# Fitting a nanobody to a DUF3368 protein

How can a binder grip a surface that mixes charged groups, exposed backbone and greasy side chains? This site, on a DUF3368 domain-containing protein from unclassified Diapherotrites, presents all three across helices and loops. Polar groups that give up water need new partners, and nonpolar ones need a close fit.

Target sequence: MAKINQAVFDAGPVIHLTELNKQKCFYLFKKIFISKEVSEETKNSSKPKNFVIEILDGKHKDLTKIIAEKYELDLGEASSIALCRQNSIKLFFTDDLQARVFAKEQGIEVHGTIAILLRCFREKILSKEETIKTLKALKTDSSLFITADLIEFAVKEVKKF

Starting nanobody: EVQLVESGGGLVQPGGSLRLSCAASGYTSRIRVMGWYRQAPGKGREFVAAINSDGDADYADSVKGRFTISRDNSKNTVYLQMNSLRAEDTAVYYCAAKRRSWGPYDYWGQGTQVTVSS

Predicted starting complex, target first:
């Protein structure tokens, strides 16, 4: 049983979970929506069947350009937020801090890759040991910029259970 | 396009200090992370330190407590304060920048030599 009905993903979490061989974490979601721009950015990432590529209509393509320019976001980030608006999806995953600020301003619930790993631990998709190893590998083996303090905090939270 | 220019390298005795600067010019408004890598002769390029636009910094274990990265957002410049320098810190230091919090670094400087020697 999928634990989360739907969400929009930016490219970052898709790439990071793929880099860490944790594609099983995508099954936390019944459906994962990605924009055409994110699909292109992640073309080399293996995606399970619950990924859905959504095409933005003209209004939301225009919104994407406005968001990208005004808030200095790349097209993957901007199109993902526009997709949240178009499809009335309130849950968005990105590791870009500026995209997270803007998405929150739009009333969108937003999280990063660490939150996916922690939720997968809580839903028993990942074991305790696997979660801790993967959190550490997110810092050492992925392209994500992330501080040691944030990883240590996340590991500490996992160890409480 | 973004150009990165390093400065501040030089010759220093063990235990000494140097401050490196990296000035970014061009289309800099979308730079999310800037950092420093170094390459000693005959070795691969290794991570030294990086800082994001919010000022969160990360360091290689080998330099923690001795090196400090900082940034001046108004000048699009990052600094690497290097204290308690050791012979093994001898390398060419490269500034790097990327437009995302993830993925490869998009821009690299030409490098500045740091030599720690008696």
């Amino acid at each position: 049983m999928a634990k989360i009905n739907q969400a929009v993903f930016d490219a970052g979490p898709v790439i990071h979970l793929t880099e860490l061989n944790k594609q099983k974490c995508f099954y936390l979601f019944k459906k994962i929506f990605i924009s055409k721009e994110v699909s292109e950015e992640t073309k080399n990432s293996s995606k399970p069947k619950n990924f859905v590529i959504e095409i933005l209509d003209g209004k939301h393509k225009d919104l994407t350009k406005i968001i990208a320019e005004k808030y200095e976001l790349d097209l993957g980030e901007a199109s993902s937020i526009a997709l949240c608006r178009q499809n009335s999806i309130k849950l968005f995953f990105t590791d870009d801090l500026q995209a997270r600020v803007f998405a929150k301003e739009q009333g969108i619930e937003v999280h990063g890759t660490i939150a996916i790993l922690l939720r997968c631990f809580r839903e028993k998709i990942l074991s305790k040991e696997e979660t801790i190893k993967t959190l550490k590998a997110l810092k050492t083996d992925s392209s994500l910029f992330i501080t040691a303090d944030l990883i240590e905090f996340a590991v500490k939270e996992v160890k409480k259970f | 396009e973004v150009q990165l220019v390093e400065s501040g390298g030089g010759l220093v005795q063990p235990g000494g200090s140097l401050r490196l600067s990296c000035a970014a010019s061009g289309y800099t408004s979308r730079i999310r992370v800037m950092g420093w890598y170094r390459q000693a002769p005959g070795k691969g390029r290794e991570f030294v330190a990086a800082i994001n636009s919010d000022g969160d910094a990360d360091y290689a274990d080998s330099v923690k407590g001795r090196f400090t990265i900082s940034r001046d957002n108004s000048k699009n410049t990052v600094y690497l304060q290097m204290n308690s320098l050791r012979a093994e810190d001898t390398a060419v230091y490269y500034c790097a920048a990327k437009r995302r919090s993830w993925g490869p670094y998009d821009y690299w400087g030409q490098g500045t030599q740091v030599t720690v020697s008696s």

Every structure and binding outcome here is computed, not measured. Numbering runs sequentially along each chain, without an antibody scheme. All mutations are in the binder, and the baseline is the best design so far.

## Trial 1

Problem: Arg32 in CDR1 forms a salt bridge with target Asp96 and hydrogen-bonds to target Gln98 and the Glu72 backbone. Asp54 in CDR2 rests against target Leu97. Does Arg32Tyr/Asp54Glu improve recognition?

Solution: No, predicted recognition worsens. The variant cannot be placed reliably. Losing the salt bridge may hurt, but the two mutations cannot be separated here.

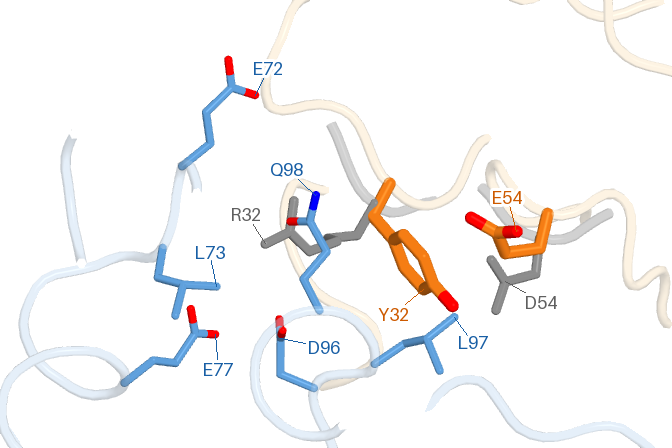
Arg32Tyr/Asp54Glu near target Glu72, Asp96, Leu97 and Gln98, with old side chains gray, new ones orange and target residues blue. The close-ups each come from a single predicted structure, whose polar contacts are dashed; some don't hold up in repeat predictions, and the text doesn't count them.

## Trial 2

Problem: Ser101 in CDR3 makes a backbone-to-backbone hydrogen bond with target Phe145. Describe how the Ser101Thr variant binds compared with the baseline.

Solution: It is predicted to bind about equally well. Threonine keeps that bond and adds one to the target's Asp95 backbone, without evident benefit. The baseline stays.

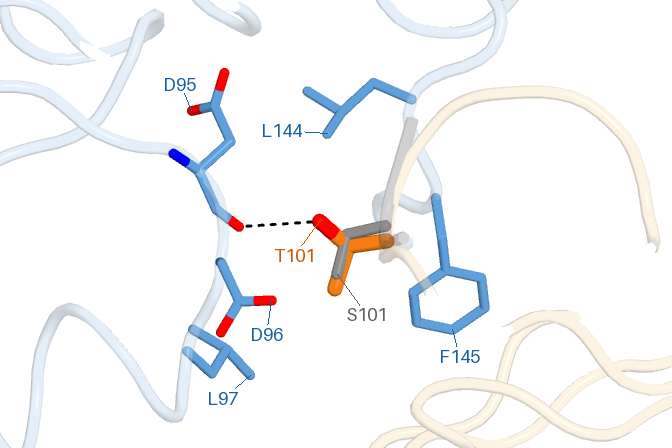
Ser101Thr beside target Asp95 and Phe145.

## Trial 3

Problem: Asp106 in CDR3 has no lasting contact with the target. True or false: Asp106Glu changes binding very little.

Solution: True, as modelled. Glutamate keeps the charge and also lacks a steady partner. Binder Arg30 gains salt bridges to target Asp74 and Glu77, yet the baseline is not displaced.

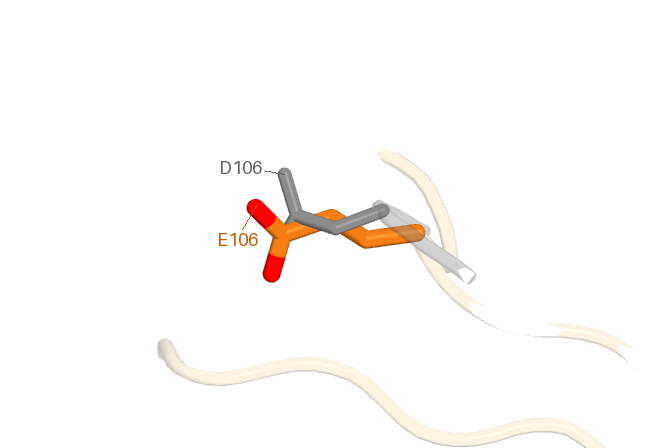
Asp106Glu, with no target residue close enough to draw.

## Trial 4

Problem: Ala50 in CDR2 lies against target Phe145. Would swapping the baseline for Ala50Thr improve our hit?

Solution: No, it is a large predicted setback, with no dependable binding arrangement. A branched side chain probably crowds the ring that alanine's methyl accommodates.

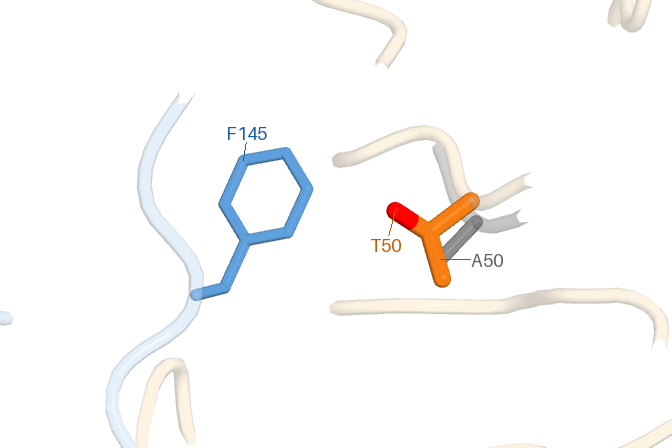
Ala50Thr next to target Phe145.

## Trial 5

Problem: Arg32 engages target Glu72, Asp96 and Gln98, while its CDR1 neighbour Val33 touches target Phe145. Is binding worse or better with Arg32Ile/Val33Ser?

Solution: Far worse in the prediction, and the variant's position is uncertain. Isoleucine cannot form a salt bridge, and serine offers the ring less nonpolar surface. Either could be responsible.

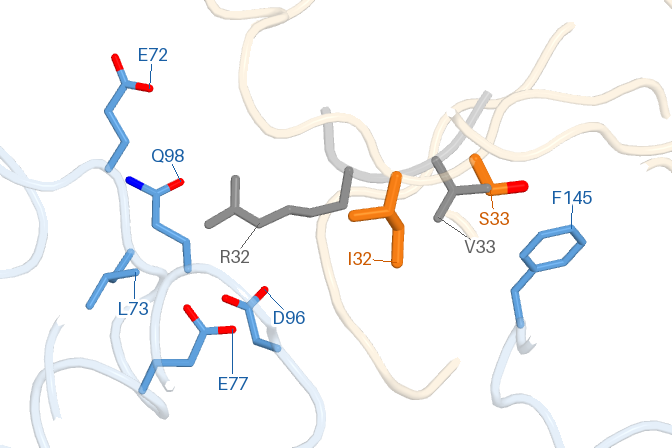
Arg32Ile/Val33Ser with target Glu72, Asp96, Gln98 and Phe145.

## Trial 6

Problem: Arg32 pairs its charge with target Asp96 and hydrogen-bonds nearby. Which direction does affinity move with Arg32Tyr alone?

Solution: Predicted affinity moves sharply downward, and no trustworthy complex emerges. This mutation therefore does harm without Asp54Glu, probably because a neutral ring cannot replace a flexible cation among acidic residues.

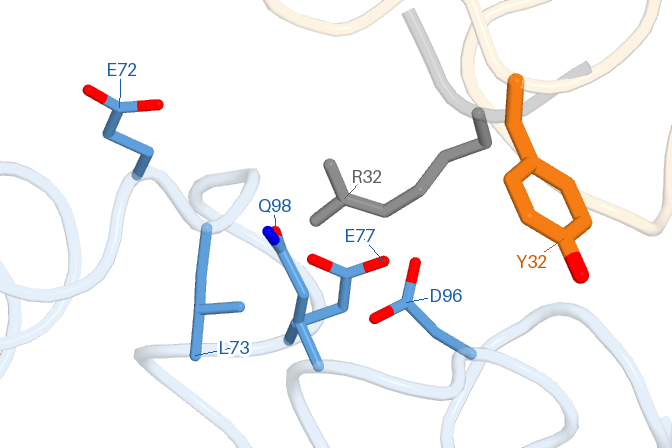
Arg32Tyr near target Glu72, Glu77, Asp96 and Gln98.

## Trial 7

Problem: In CDR3, Lys98 hydrogen-bonds to the target's Ser143 backbone, and Ser101 to its Phe145 backbone. Does Lys98Arg/Ser101Thr improve recognition?

Solution: Yes, predicted recognition improves, and the pair enters the baseline. Both bonds persist, and Thr101 adds one to the target's Asp95 backbone. Since Ser101Thr alone makes little difference, the gain presumably comes from Arg98 or from the combination. Arginine may meet the backbone at a better angle.

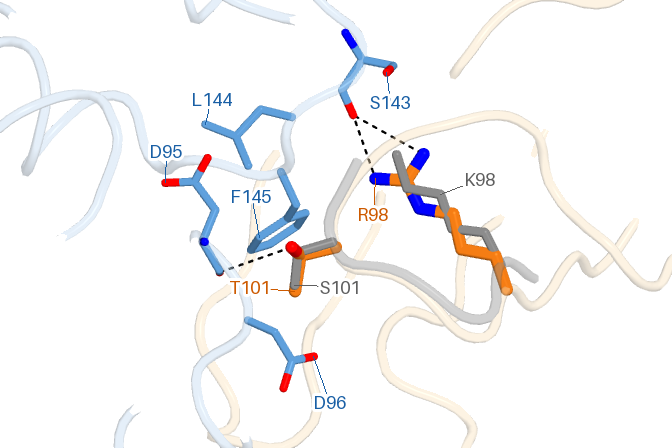
Lys98Arg/Ser101Thr with target Asp95, Ser143 and Phe145.

## Trial 8

Problem: Binder Arg98 now supplies the hydrogen bond to the target's Ser143 backbone. Describe how the Arg98Ile variant binds compared with the baseline.

Solution: It is expected to bind much more weakly, and its placement is unresolved. Lysine and arginine both have long arms that donate hydrogen bonds, which this position seems to need and isoleucine lacks.

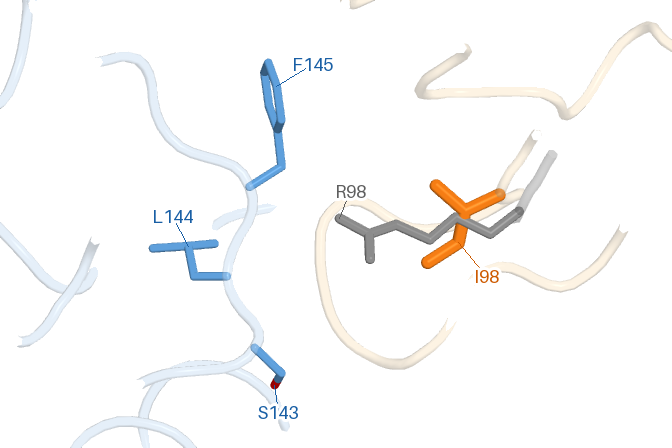
Arg98Ile near target Ser143, Leu144 and Phe145.

## Trial 9

Problem: In the current baseline, Asp54 only grazes target Leu97. True or false: Asp54Asn changes binding very little.

Solution: False; modelled binding improves, and Asn54 is carried forward. It grazes the same leucine, so contacts do not explain the gain. Removing a negative charge near a nonpolar residue and an acidic patch may help.

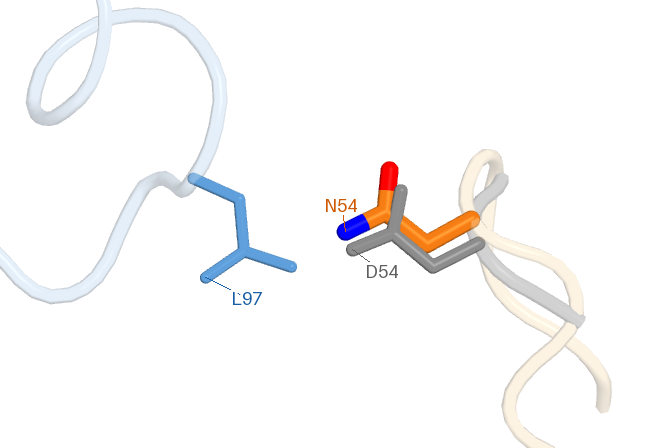
Asp54Asn beside target Leu97.

## Trial 10

Problem: Trp102 in CDR3 nestles against target Ala11, Gly12, Ile15, His16 and Leu144. Would swapping the baseline for Trp102Arg improve our hit?

Solution: Yes, it is a predicted improvement and becomes the baseline. Arginine gives up target Ile15 and Leu144, keeps the other contacts and forms a salt bridge with target Glu41. Elsewhere, binder Asp58 gains contact with target Thr147 and a hydrogen bond to the Ala148 backbone, while binder Arg32 loses its hydrogen bond to target Gln98. The new charge pairing plausibly outweighs the lost nonpolar contact.

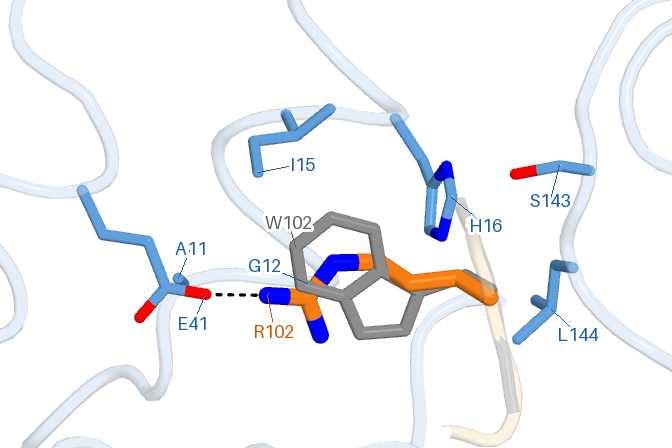
Trp102Arg among target Ala11, Gly12, Ile15, His16, Glu41 and Leu144.

## Trial 11

Problem: Ser53 in CDR2 has no consistent partner on the target. Is binding worse or better with Ser53Asn?

Solution: Neither; predicted binding is essentially unchanged, so Ser53 stays. Asparagine brushes target Gln98, and binder Arg32 regains its hydrogen bond to that residue. These additions apparently count for little.

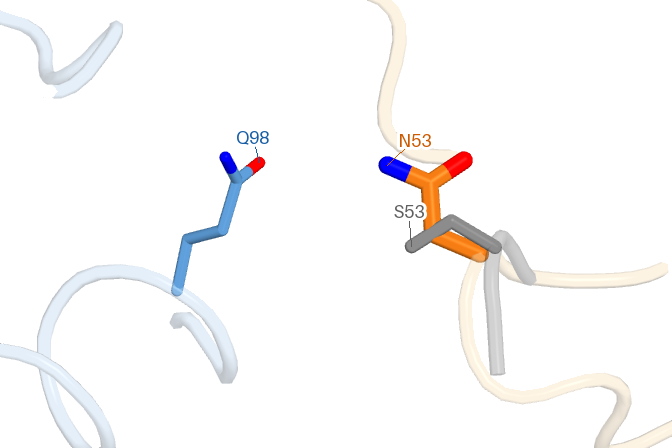
Ser53Asn near target Gln98.

## Trial 12

Problem: Ala50 still sits against target Phe145. Which direction does affinity move with Ala50Ile?

Solution: Steeply downward in the model, which finds no convincing placement. Nonpolar isoleucine fares poorly, as polar threonine does, suggesting that bulk is the obstacle.

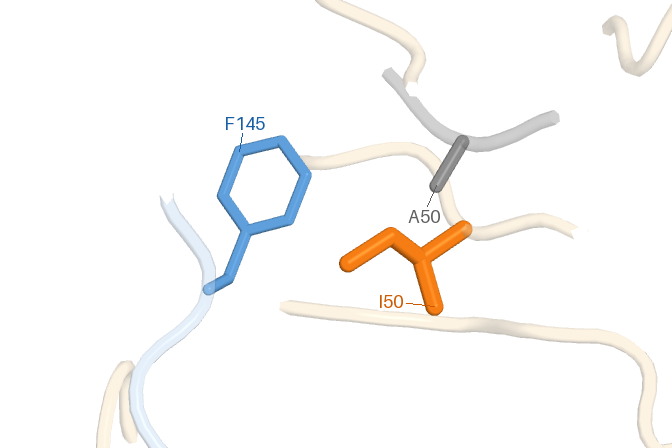
Ala50Ile next to target Phe145.

## Trial 13

Problem: Ala50 meets the ring of target Phe145 with just a methyl group. Does Ala50Tyr improve recognition?

Solution: No, predicted recognition worsens greatly, and the binding geometry is uncertain. Aromatic rings can stack, but there seems to be no room for one here.

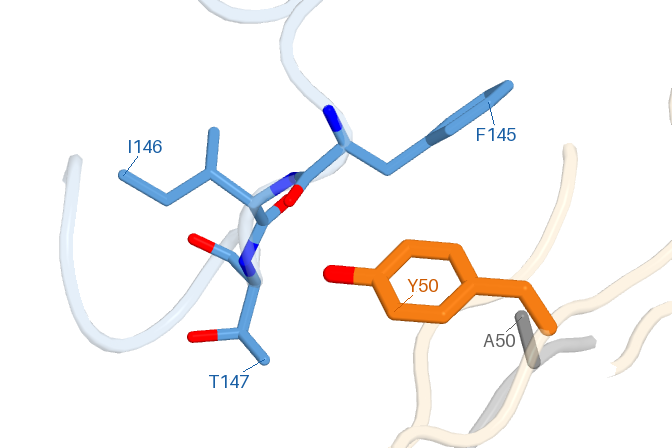
Ala50Tyr near target Phe145, Ile146 and Thr147.

## Trial 14

Problem: Arg32 now bonds to the target's Glu72 backbone, pairs with its Asp96 and leans on its Gln98. Describe how the Arg32Tyr variant binds compared with this baseline.

Solution: It is predicted to bind far more weakly. Tyrosine only skims target Asp96 and Gln98, losing the salt bridge and hydrogen bond. Binder Arg30 pairs with Asp96 instead, and binder Gly103 gains a backbone-to-backbone bond with target Ser143, but these evidently do not compensate.

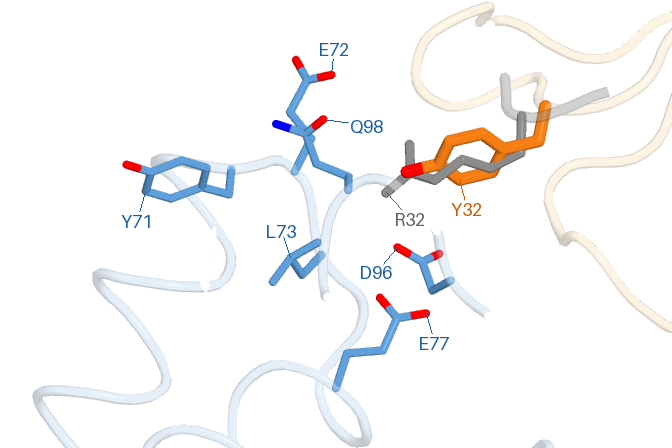
Arg32Tyr with target Glu72, Asp96 and Gln98.

## Trial 15

Problem: Asp58 in CDR2 forms a salt bridge with target Lys139, touches target Phe145 and Thr147, and bonds to the Ala148 backbone. True or false: Asp58Arg changes binding very little.

Solution: False; computed binding deteriorates badly, leaving no reliable complex. Reversing the charge probably turns attraction to Lys139 into repulsion, and also removes a hydrogen-bond acceptor.

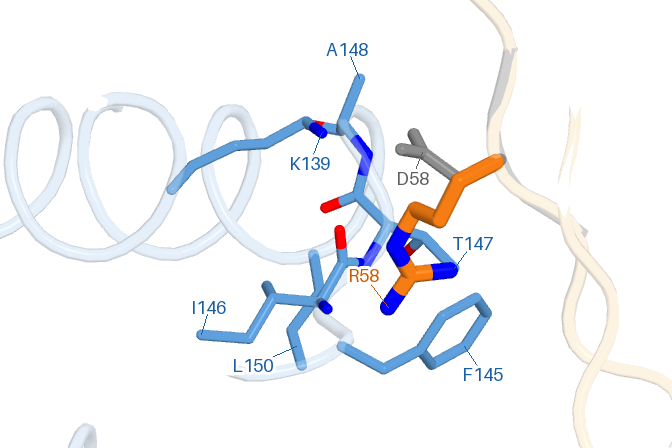
Asp58Arg, laid onto the earlier design's pose, near target Lys139, Phe145, Thr147 and Ala148.

## Trial 16

Problem: Arg102 lies against target Ala11, Gly12 and His16 and pairs with target Glu41. Would swapping the baseline for Arg102Lys improve our hit?

Solution: No, the prediction is a major setback, with no settled orientation. Positive charge alone is apparently insufficient. Arginine and tryptophan both have broad, flat groups that may fill this spot better than lysine's slender chain.

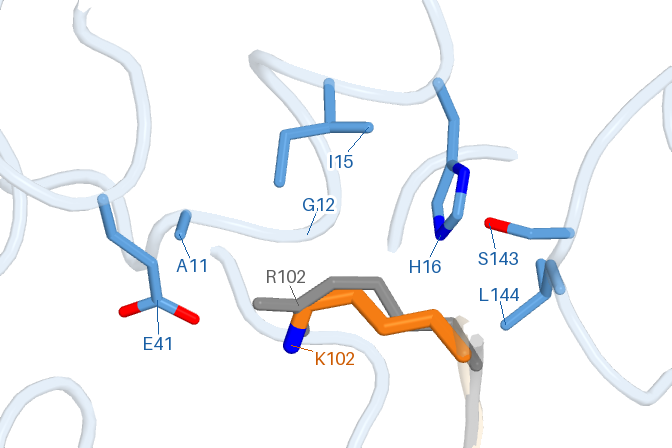
Arg102Lys among target Ala11, Gly12, His16 and Glu41.

## Trial 17

Problem: Ile51 in CDR2 makes slight contact with target Phe145, and the backbone of Gly103 in CDR3 hydrogen-bonds to target Ser143. Is binding worse or better with Ile51Leu/Gly103Arg?

Solution: Much worse, as predicted, and the variant cannot be positioned with confidence. Replacing glycine may crowd or bend the loop, though a contribution from Ile51Leu cannot be excluded.

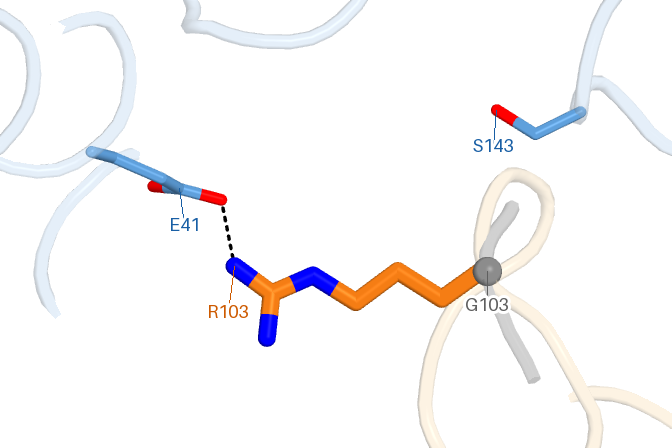
Gly103Arg near target Glu41 and Ser143.

## Trial 18

Problem: Arg32 links the target's Glu72 backbone, Asp96 and Gln98. Which direction does affinity move with Arg32Thr?

Solution: Predicted affinity falls a long way. Threonine loses those contacts and touches target Leu97 instead. Binder Asn52 also meets Leu97, while binder Asn54 leaves it. Binder Arg30 gains a salt bridge to target Asp74, and binder Gly103 a backbone-to-backbone bond with target Ser143. Like tyrosine, threonine probably lacks the charge and flexible reach needed here.

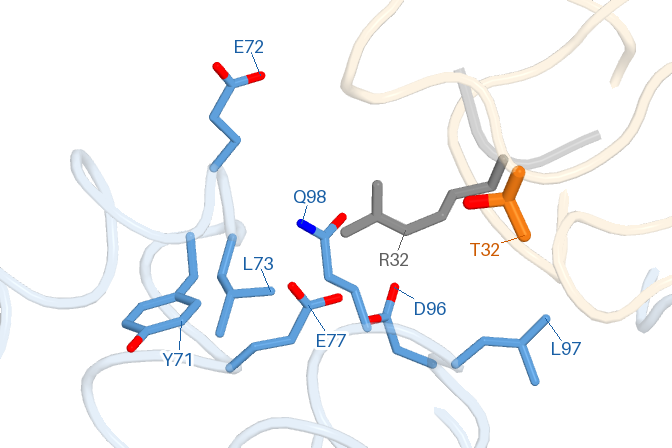
Arg32Thr near target Glu72, Asp96, Leu97 and Gln98.

## The resulting design

The best design is the trial 10 variant, carrying Asp54Asn/Lys98Arg/Ser101Thr/Trp102Arg. It is predicted to bind far better than the starting nanobody, with moderate confidence in the modelled interface.

Final sequence: EVQLVESGGGLVQPGGSLRLSCAASGYTSRIRVMGWYRQAPGKGREFVAAINSNGDADYADSVKGRFTISRDNSKNTVYLQMNSLRAEDTAVYYCAARRRTRGPYDYWGQGTQVTVSS

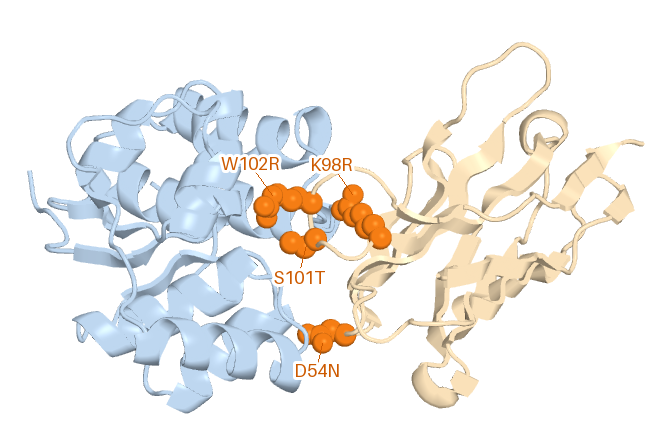
The final complex, with the target pale blue, the binder pale orange and side chains that differ from the start as orange spheres.

## What does this target want?

The predictions favor arginines facing the target's acidic residues: binder Arg32 at Asp96 and the Glu72 backbone, and binder Arg102 at Glu41. Binder Arg100 also pairs with target Glu41 and Asp74, though it is never varied. Charge preference is local, since target Lys139 is served by acidic binder Asp58, while neutral Asn54 is preferred to aspartate beside target Leu97.

Target Phe145 is cradled by binder Val33, Ala50, Asn52 and Asp58, and position 50 appears to need a very small side chain. The target's Ser143 to Phe145 loop takes hydrogen bonds from a long donor at binder position 98 and from the backbones of binder Thr101 and Gly103. The conservative changes tried at binder positions 53 and 106 matter little.

In the binder, the predictions argue against neutral replacements for Arg32, extra bulk at 50, charge reversal at 58, isoleucine at 98 and lysine at 102. Val33 and Gly103 are prudent to keep, although each is changed only alongside another mutation.